Scientist: The target is a TusA family sulfurtransferase from Betaproteobacteria: MIEANLVVDASNKTCPLPVLYAKKALQTLSVNDTLLIICTDLKAEDDLKNFCKKKGHLYVSGELKDDKLFIILKKC

The starting binder is a nanobody: EVKLVESGGGLVQPGGSLRLSCAASGSFYIPRIMGWYRQTPGKQRDLVADITVLGRTNYGDSVKGRFTISRDNTKNTVYLQMNSLKPEDTAVYYCYGSITRDTTYWGQGTQVTVSS

Computed backbone of the complex, before any changes:
Amino acid sequence: MIEANLVVDASNKTCPLPVLYAKKALQTLSVNDTLLIICTDLKAEDDLKNFCKKKGHLYVSGELKDDKLFIILKKC
Amino acid sequence: EVKLVESGGGLVQPGGSLRLSCAASGSFYIPRIMGWYRQTPGKQRDLVADITVLGRTNYGDSVKGRFTISRDNTKNTVYLQMNSLKPEDTAVYYCYGSITRDTTYWGQGTQVTVSS
């Protein structure tokens, strides 16, 4: 999966905002749709993994590029 | 509500250059795709160029090699560098952005006129 169904920018946001942004975005998606969330807070990766596990969503990938973390989640 | 603000159009002589900009604002989400279509009177809008958030580009056949699209995701802005302009490039250029597969937003359009 290269291109997401929805993109949200959480750059310069710290806990709890990246998770709240992901939660808000996922509420608008259909099952199996994907979200790309762009983060600069590196703690967001673990926070989003825990959020997905707790809510039954899938943490697909995280890639660090140019000091930004590009995270793909999938709504389940 | 997404707003797309275009700038950079105008009048230029054949062989000249222009640079268009389009900034997206007012949305919690970043457009998955941003780009331009152009339209001449009596014709359908034609794709000029677009670019995804990951940098994948697509160009209309008539502009390949002369126009370059680029994107700054930090500024939520897309740029179209138009070189070697011809009279047939004269049109209204509409910025567009796609937030989801089902939602597309359009700018107000900017006139580009290539004439002696």

Where do they meet?

Colleague: Every structure and binding outcome here is a prediction from modelled complexes, with nothing measured. Numbering is sequential along each chain, rather than by an antibody scheme. The binder's CDR1 lies along the target strand from L6 to D9, with binder I30 making a backbone hydrogen bond to V7. Beside that strand, a target helix presents Y21, K24 and A25. CDR2 reaches target E3, near the N-terminus.

Scientist: What does F28N do to the binder?

Colleague: F28 in CDR1 rests against target V8, Y21 and K24. The candidate is predicted to bind worse. Asparagine makes a backbone hydrogen bond with target D9 but loses the ring's contacts, so covering the surface between strand and helix probably matters more.

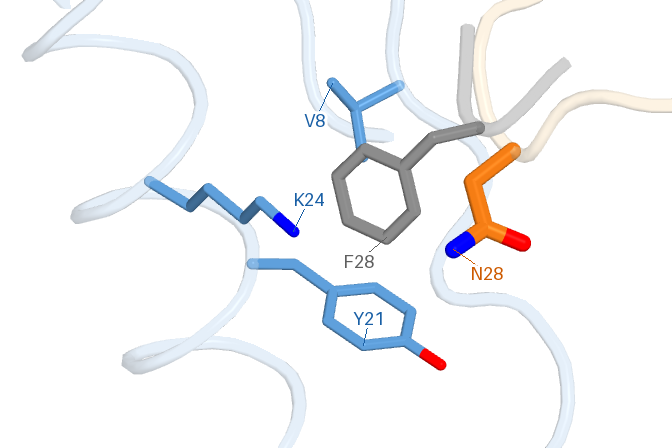
F28N beside target V8, Y21 and K24, with the old side chain gray, the new one orange and target residues blue. The close-ups each come from a single predicted structure, whose polar contacts are dashed; only those that persist from model to model count as bonds in the text.

Scientist: How about R32P with V53Y?

Colleague: R32 in CDR1 hydrogen-bonds to the target's A4 backbone and touches N5, while V53 in CDR2 meets V7. Predicted affinity decreases. Proline contacts target L6 and V7, and tyrosine spans V7, L36 and I38. The lost hydrogen bond may outweigh that packing, though either substitution could be responsible.

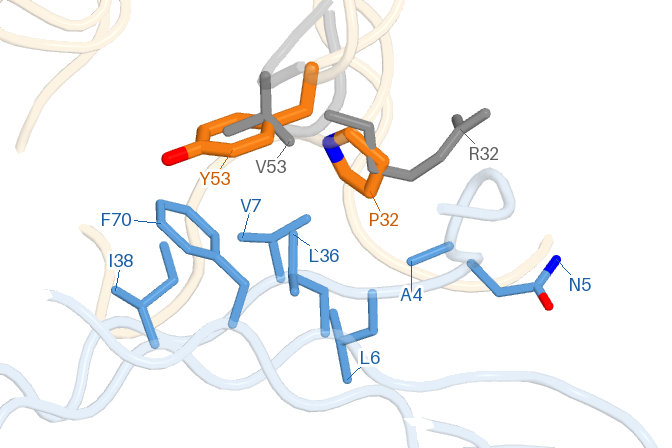
R32P and V53Y with target A4, N5, L6, V7, L36 and I38.

Scientist: And Y29N?

Colleague: Y29 in CDR1 nestles among target L6, V7, V8 and A25. The modelled interaction gets much weaker, and the binder has no reliable placement. A small polar side chain presumably cannot replace the ring in this hydrophobic patch.

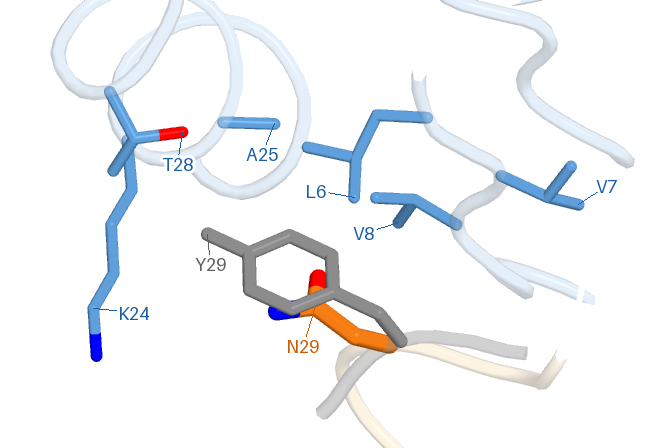
Y29N among target L6, V7, V8 and A25.

Scientist: What happens with R32Y?

Colleague: This replaces the arginine that contacts target A4 and N5. Predicted binding is reduced. Tyrosine only grazes target E3, A4 and V7, apparently offering little in exchange for the hydrogen bond.

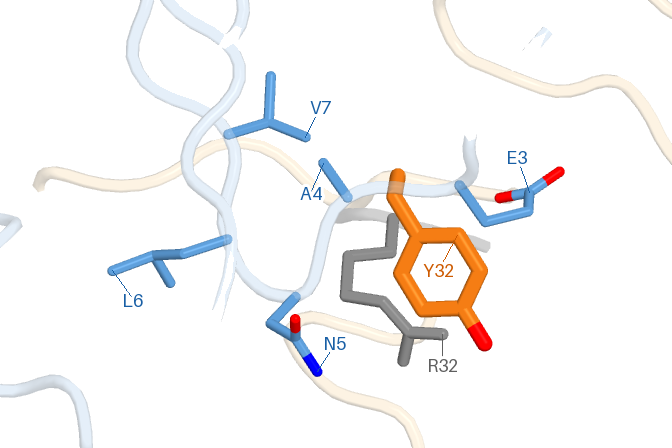
R32Y near target E3, A4, N5 and V7.

Scientist: What about T52V together with T100K?

Colleague: T52 in CDR2 touches and hydrogen-bonds to target E3, while T100 in CDR3 brushes N5 and L6. Predicted binding is essentially unchanged, so the starting sequence remains the working design. Valine has no stable contact, but lysine lies against target L6 and hydrogen-bonds to T28. A gain may offset a loss.

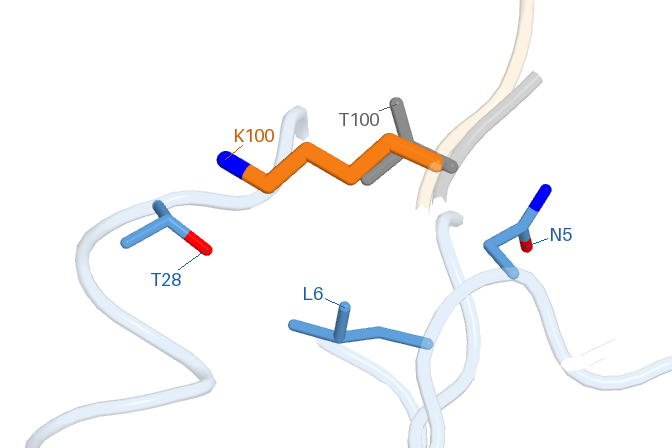
T100K with target N5, L6 and T28.

Scientist: Suppose F28S is combined with R32Y?

Colleague: The original residues cover target V8, Y21 and K24 at one end and A4 and N5 at the other. Predicted affinity decreases sharply, and no dependable arrangement emerges. Since R32Y alone costs less, losing the phenylalanine probably adds to the damage.

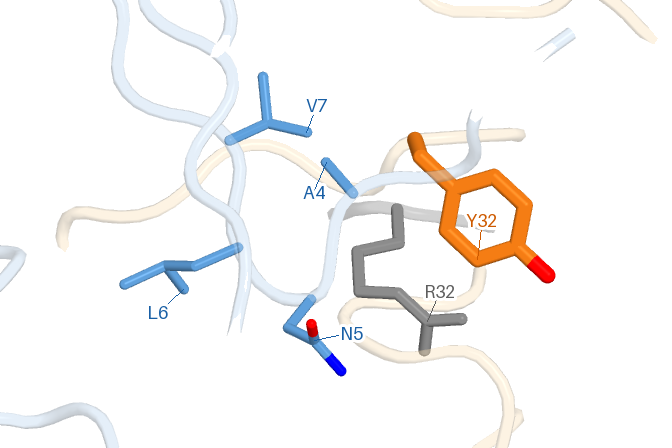
R32Y beside target A4, N5, L6 and V7.

Scientist: And F28V with R32A?

Colleague: Again, these replace the ring on target V8, Y21 and K24 and the arginine bonded to A4. The pair is expected to reduce affinity. Valine retains target Y21 and makes a backbone hydrogen bond with D9, while alanine hardly reaches the target. Both may be too small, but their effects cannot be separated.

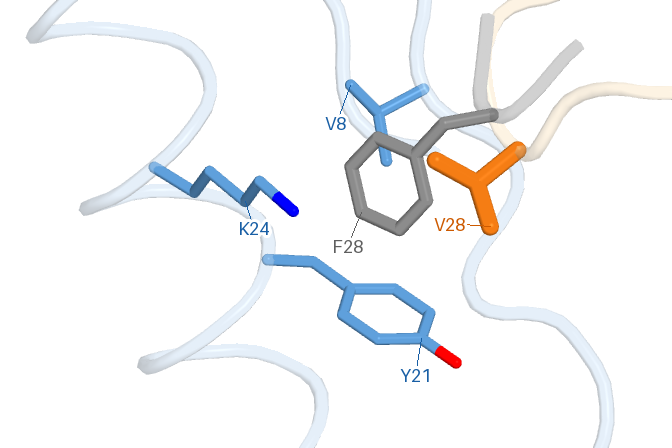
F28V with target V8, Y21 and K24.

Scientist: What do R32N and R56N do together?

Colleague: R32 contacts target A4 and N5, and R56 in CDR2 only skims I2 and E3. Predicted binding is improved, and this becomes the working design. N32 lies against target I2 and hydrogen-bonds to the backbone of E3 and A4, while N56 bonds to E3. Elsewhere, binder I33 gains target M1 and I2, and binder Y29 bonds to target T28 but leaves V7. Short amides may let the target's N-terminus settle closer, though this candidate cannot divide the credit.

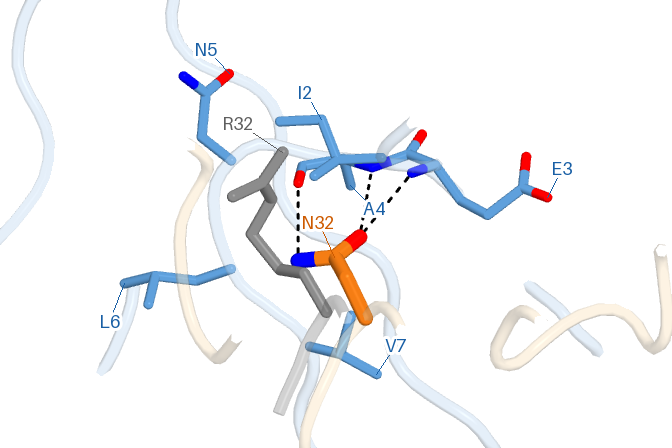
R32N along target I2, E3, A4 and N5.

Scientist: From there, what about F28I with N32R?

Colleague: F28 still covers target V8, Y21 and K24, and N32 holds I2, E3 and A4. The candidate is predicted to bind far worse. Isoleucine retains only Y21 of those partners, adding a backbone bond to target D9. Arginine returns to A4 and N5, and binder I33 loses M1 and I2. Disturbing both regions probably explains the size of the drop.

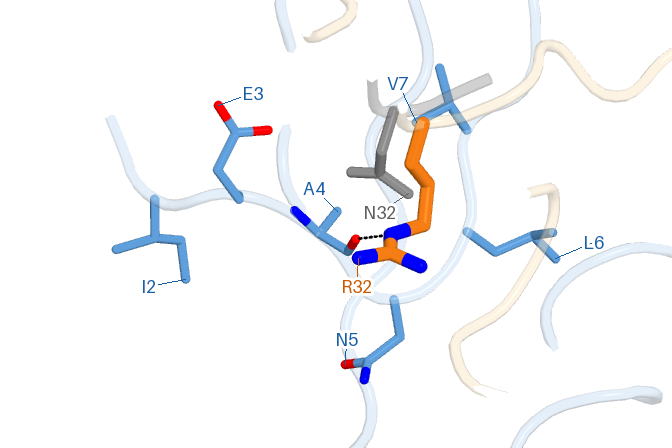
N32R along target I2, E3, A4 and N5.

Scientist: How does I99Y fare?

Colleague: I99 in CDR3 has only glancing contact with target N5 and L6. Predicted affinity increases, so Y99 joins N32 and N56 in the working design. Tyrosine merely brushes N5, and the contacts do not explain the gain.

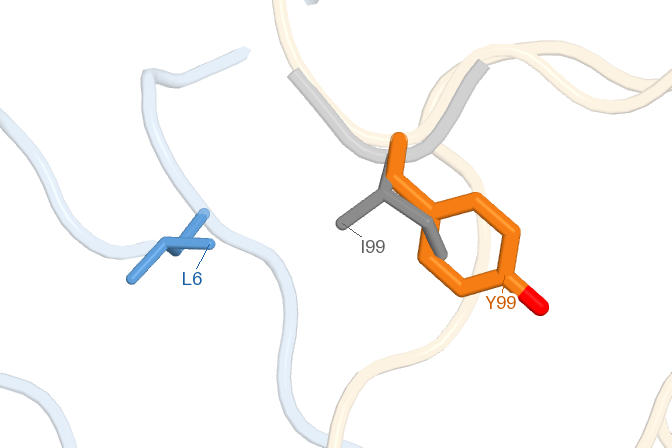
I99Y near target L6.

Scientist: What about N32K?

Colleague: N32 touches target I2 and bonds to the E3 and A4 backbone. The modelled interaction gets much weaker. Lysine keeps I2 and A4 but loses the E3 bond. Binder T52 also lets go of E3, and I33 of M1, suggesting that the longer, charged side chain unsettles its neighbours.

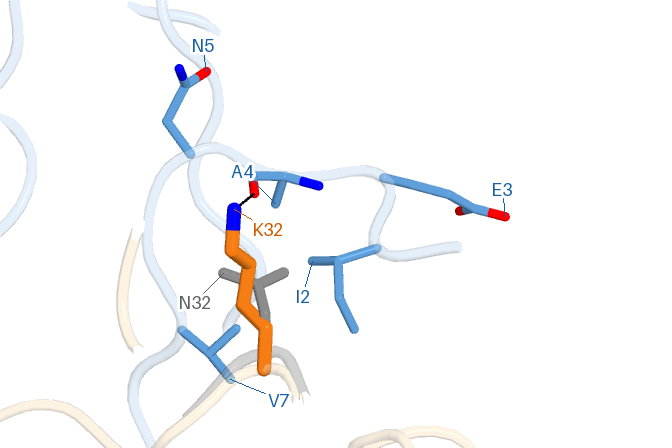
N32K beside target I2, E3 and A4.

Scientist: And I33G?

Colleague: I33 in CDR1 sits against target M1 and I2. This substitution is expected to reduce affinity. Glycine scarcely reaches M1, and although binder T52 picks up that residue, it apparently cannot replace the lost hydrophobic packing.

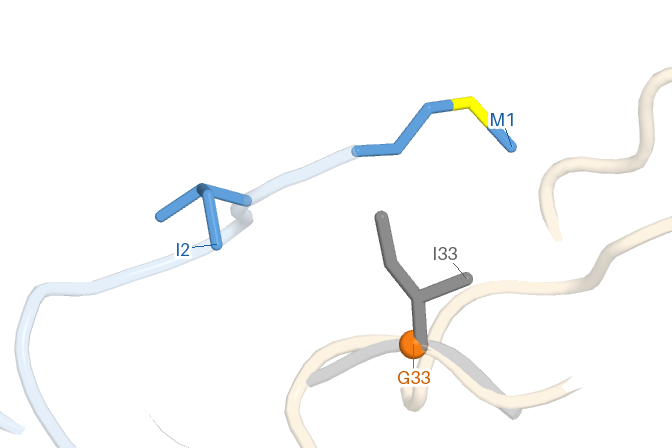
I33G with target M1 and I2.

Scientist: What does Y29N do in the current working design?

Colleague: Here Y29 contacts target L6, V8 and A25 and hydrogen-bonds to T28. Predicted binding is again greatly reduced. Asparagine keeps only L6, and binder I30, T52 and L54 each lose some packing, despite small contact gains elsewhere. The ring seems to help seat the wider interface.

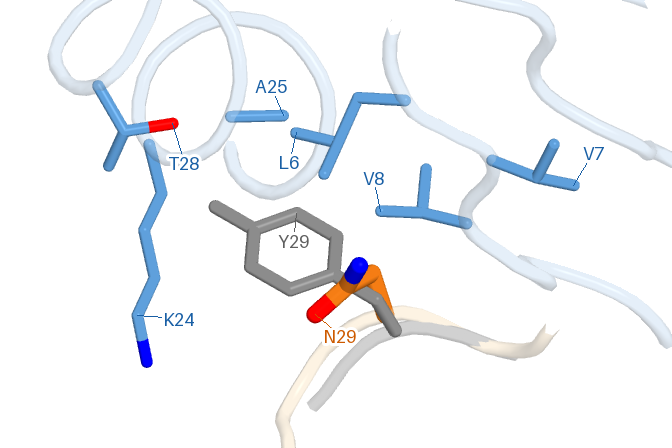
Y29N among target L6, V8, A25 and T28.

Scientist: How about F28K with Y99H?

Colleague: F28 lies on target V8, Y21 and K24, while Y99 just grazes N5. The candidate is predicted to bind far worse, and its position on the target is uncertain. Putting a charge in place of the phenylalanine is a plausible cause, but Y99H may contribute.

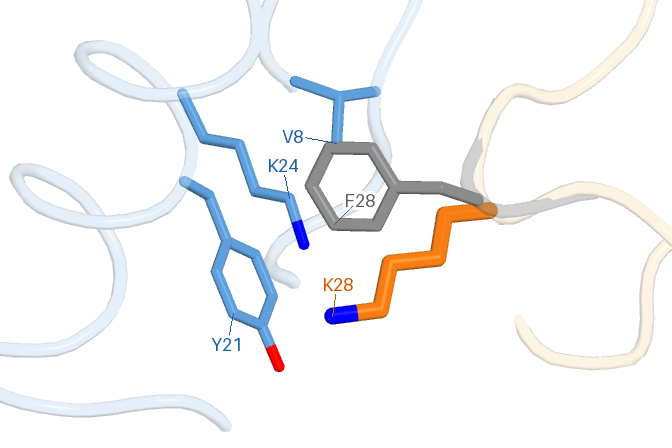
F28K beside target V8, Y21 and K24.

Scientist: And N32R alone?

Colleague: This replaces the asparagine at target I2, E3 and A4 while leaving binder N56 in place. Predicted affinity decreases. Arginine bonds to A4 and touches V7, but binder T52 loses target E3 and I33 loses M1. That isolates a benefit of N32, probably its compact fit against the target backbone.

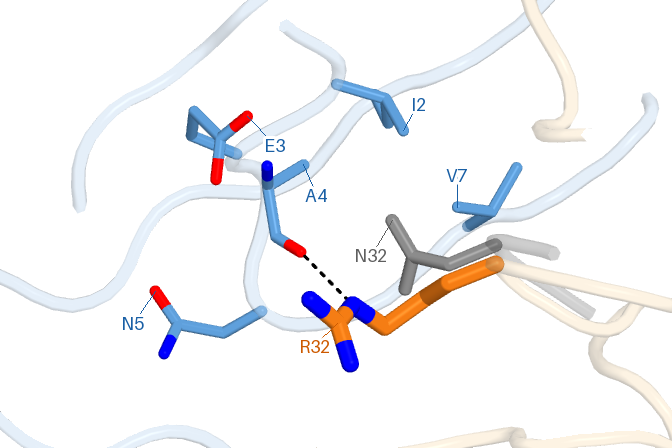
N32R with target I2, E3, A4 and V7.

Scientist: What happens with Y29F?

Colleague: Y29 meets target L6, V8 and A25 and hydrogen-bonds to T28. Predicted binding is about the same, and the working design keeps tyrosine. Phenylalanine contacts target L6, V7, A25 and T28 without that bond. Set beside Y29N, this suggests that the ring matters much more than the hydroxyl.

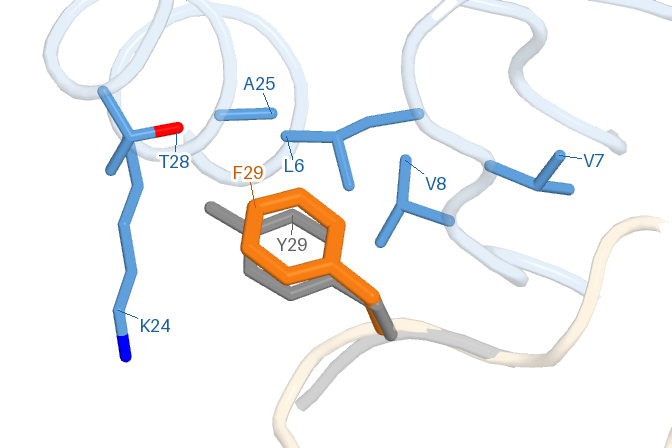
Y29F among target L6, V7, V8, A25 and T28.

Scientist: Which design comes out best overall?

Colleague: The one carrying R32N, R56N and I99Y, which has a confidently modelled interface and is predicted to bind far better than the start: EVKLVESGGGLVQPGGSLRLSCAASGSFYIPNIMGWYRQTPGKQRDLVADITVLGNTNYGDSVKGRFTISRDNTKNTVYLQMNSLKPEDTAVYYCYGSYTRDTTYWGQGTQVTVSS

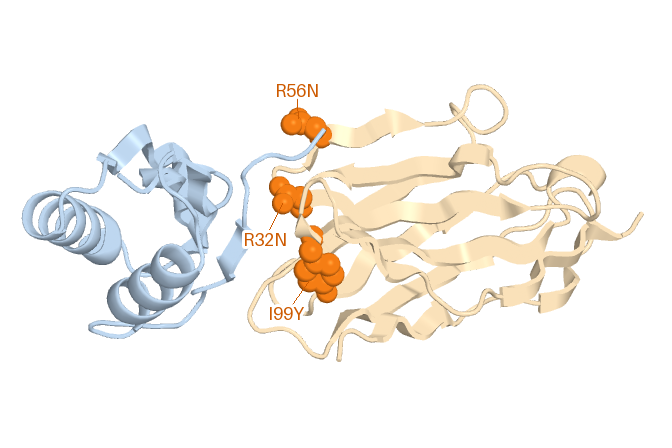
The whole final complex, with the target pale blue, the binder pale orange and the R32N, R56N and I99Y side chains as orange spheres.

Scientist: So what does this target want from a binder?

Colleague: The predictions favor an interface carried by CDR1, with I30 paired to the target strand and aromatic rings at binder positions 28 and 29 between strand and helix. Phenylalanine suits 28, and either tyrosine or phenylalanine suits 29. At the target's N-terminus, they favor asparagine at binder position 32 to bond with the backbone, and hydrophobic bulk at 33 to cover M1 and I2. Binder T52 and N56 offer polar partners to target E3, though neither's contribution is isolated. Tyrosine is preferred to isoleucine at 99, for unclear reasons.

They argue against giving up either CDR1 ring, stripping the side chain from 33, or placing long, positively charged or bulky residues at 32. A new contact is no guarantee of better predicted binding, especially when it comes at the expense of existing ones.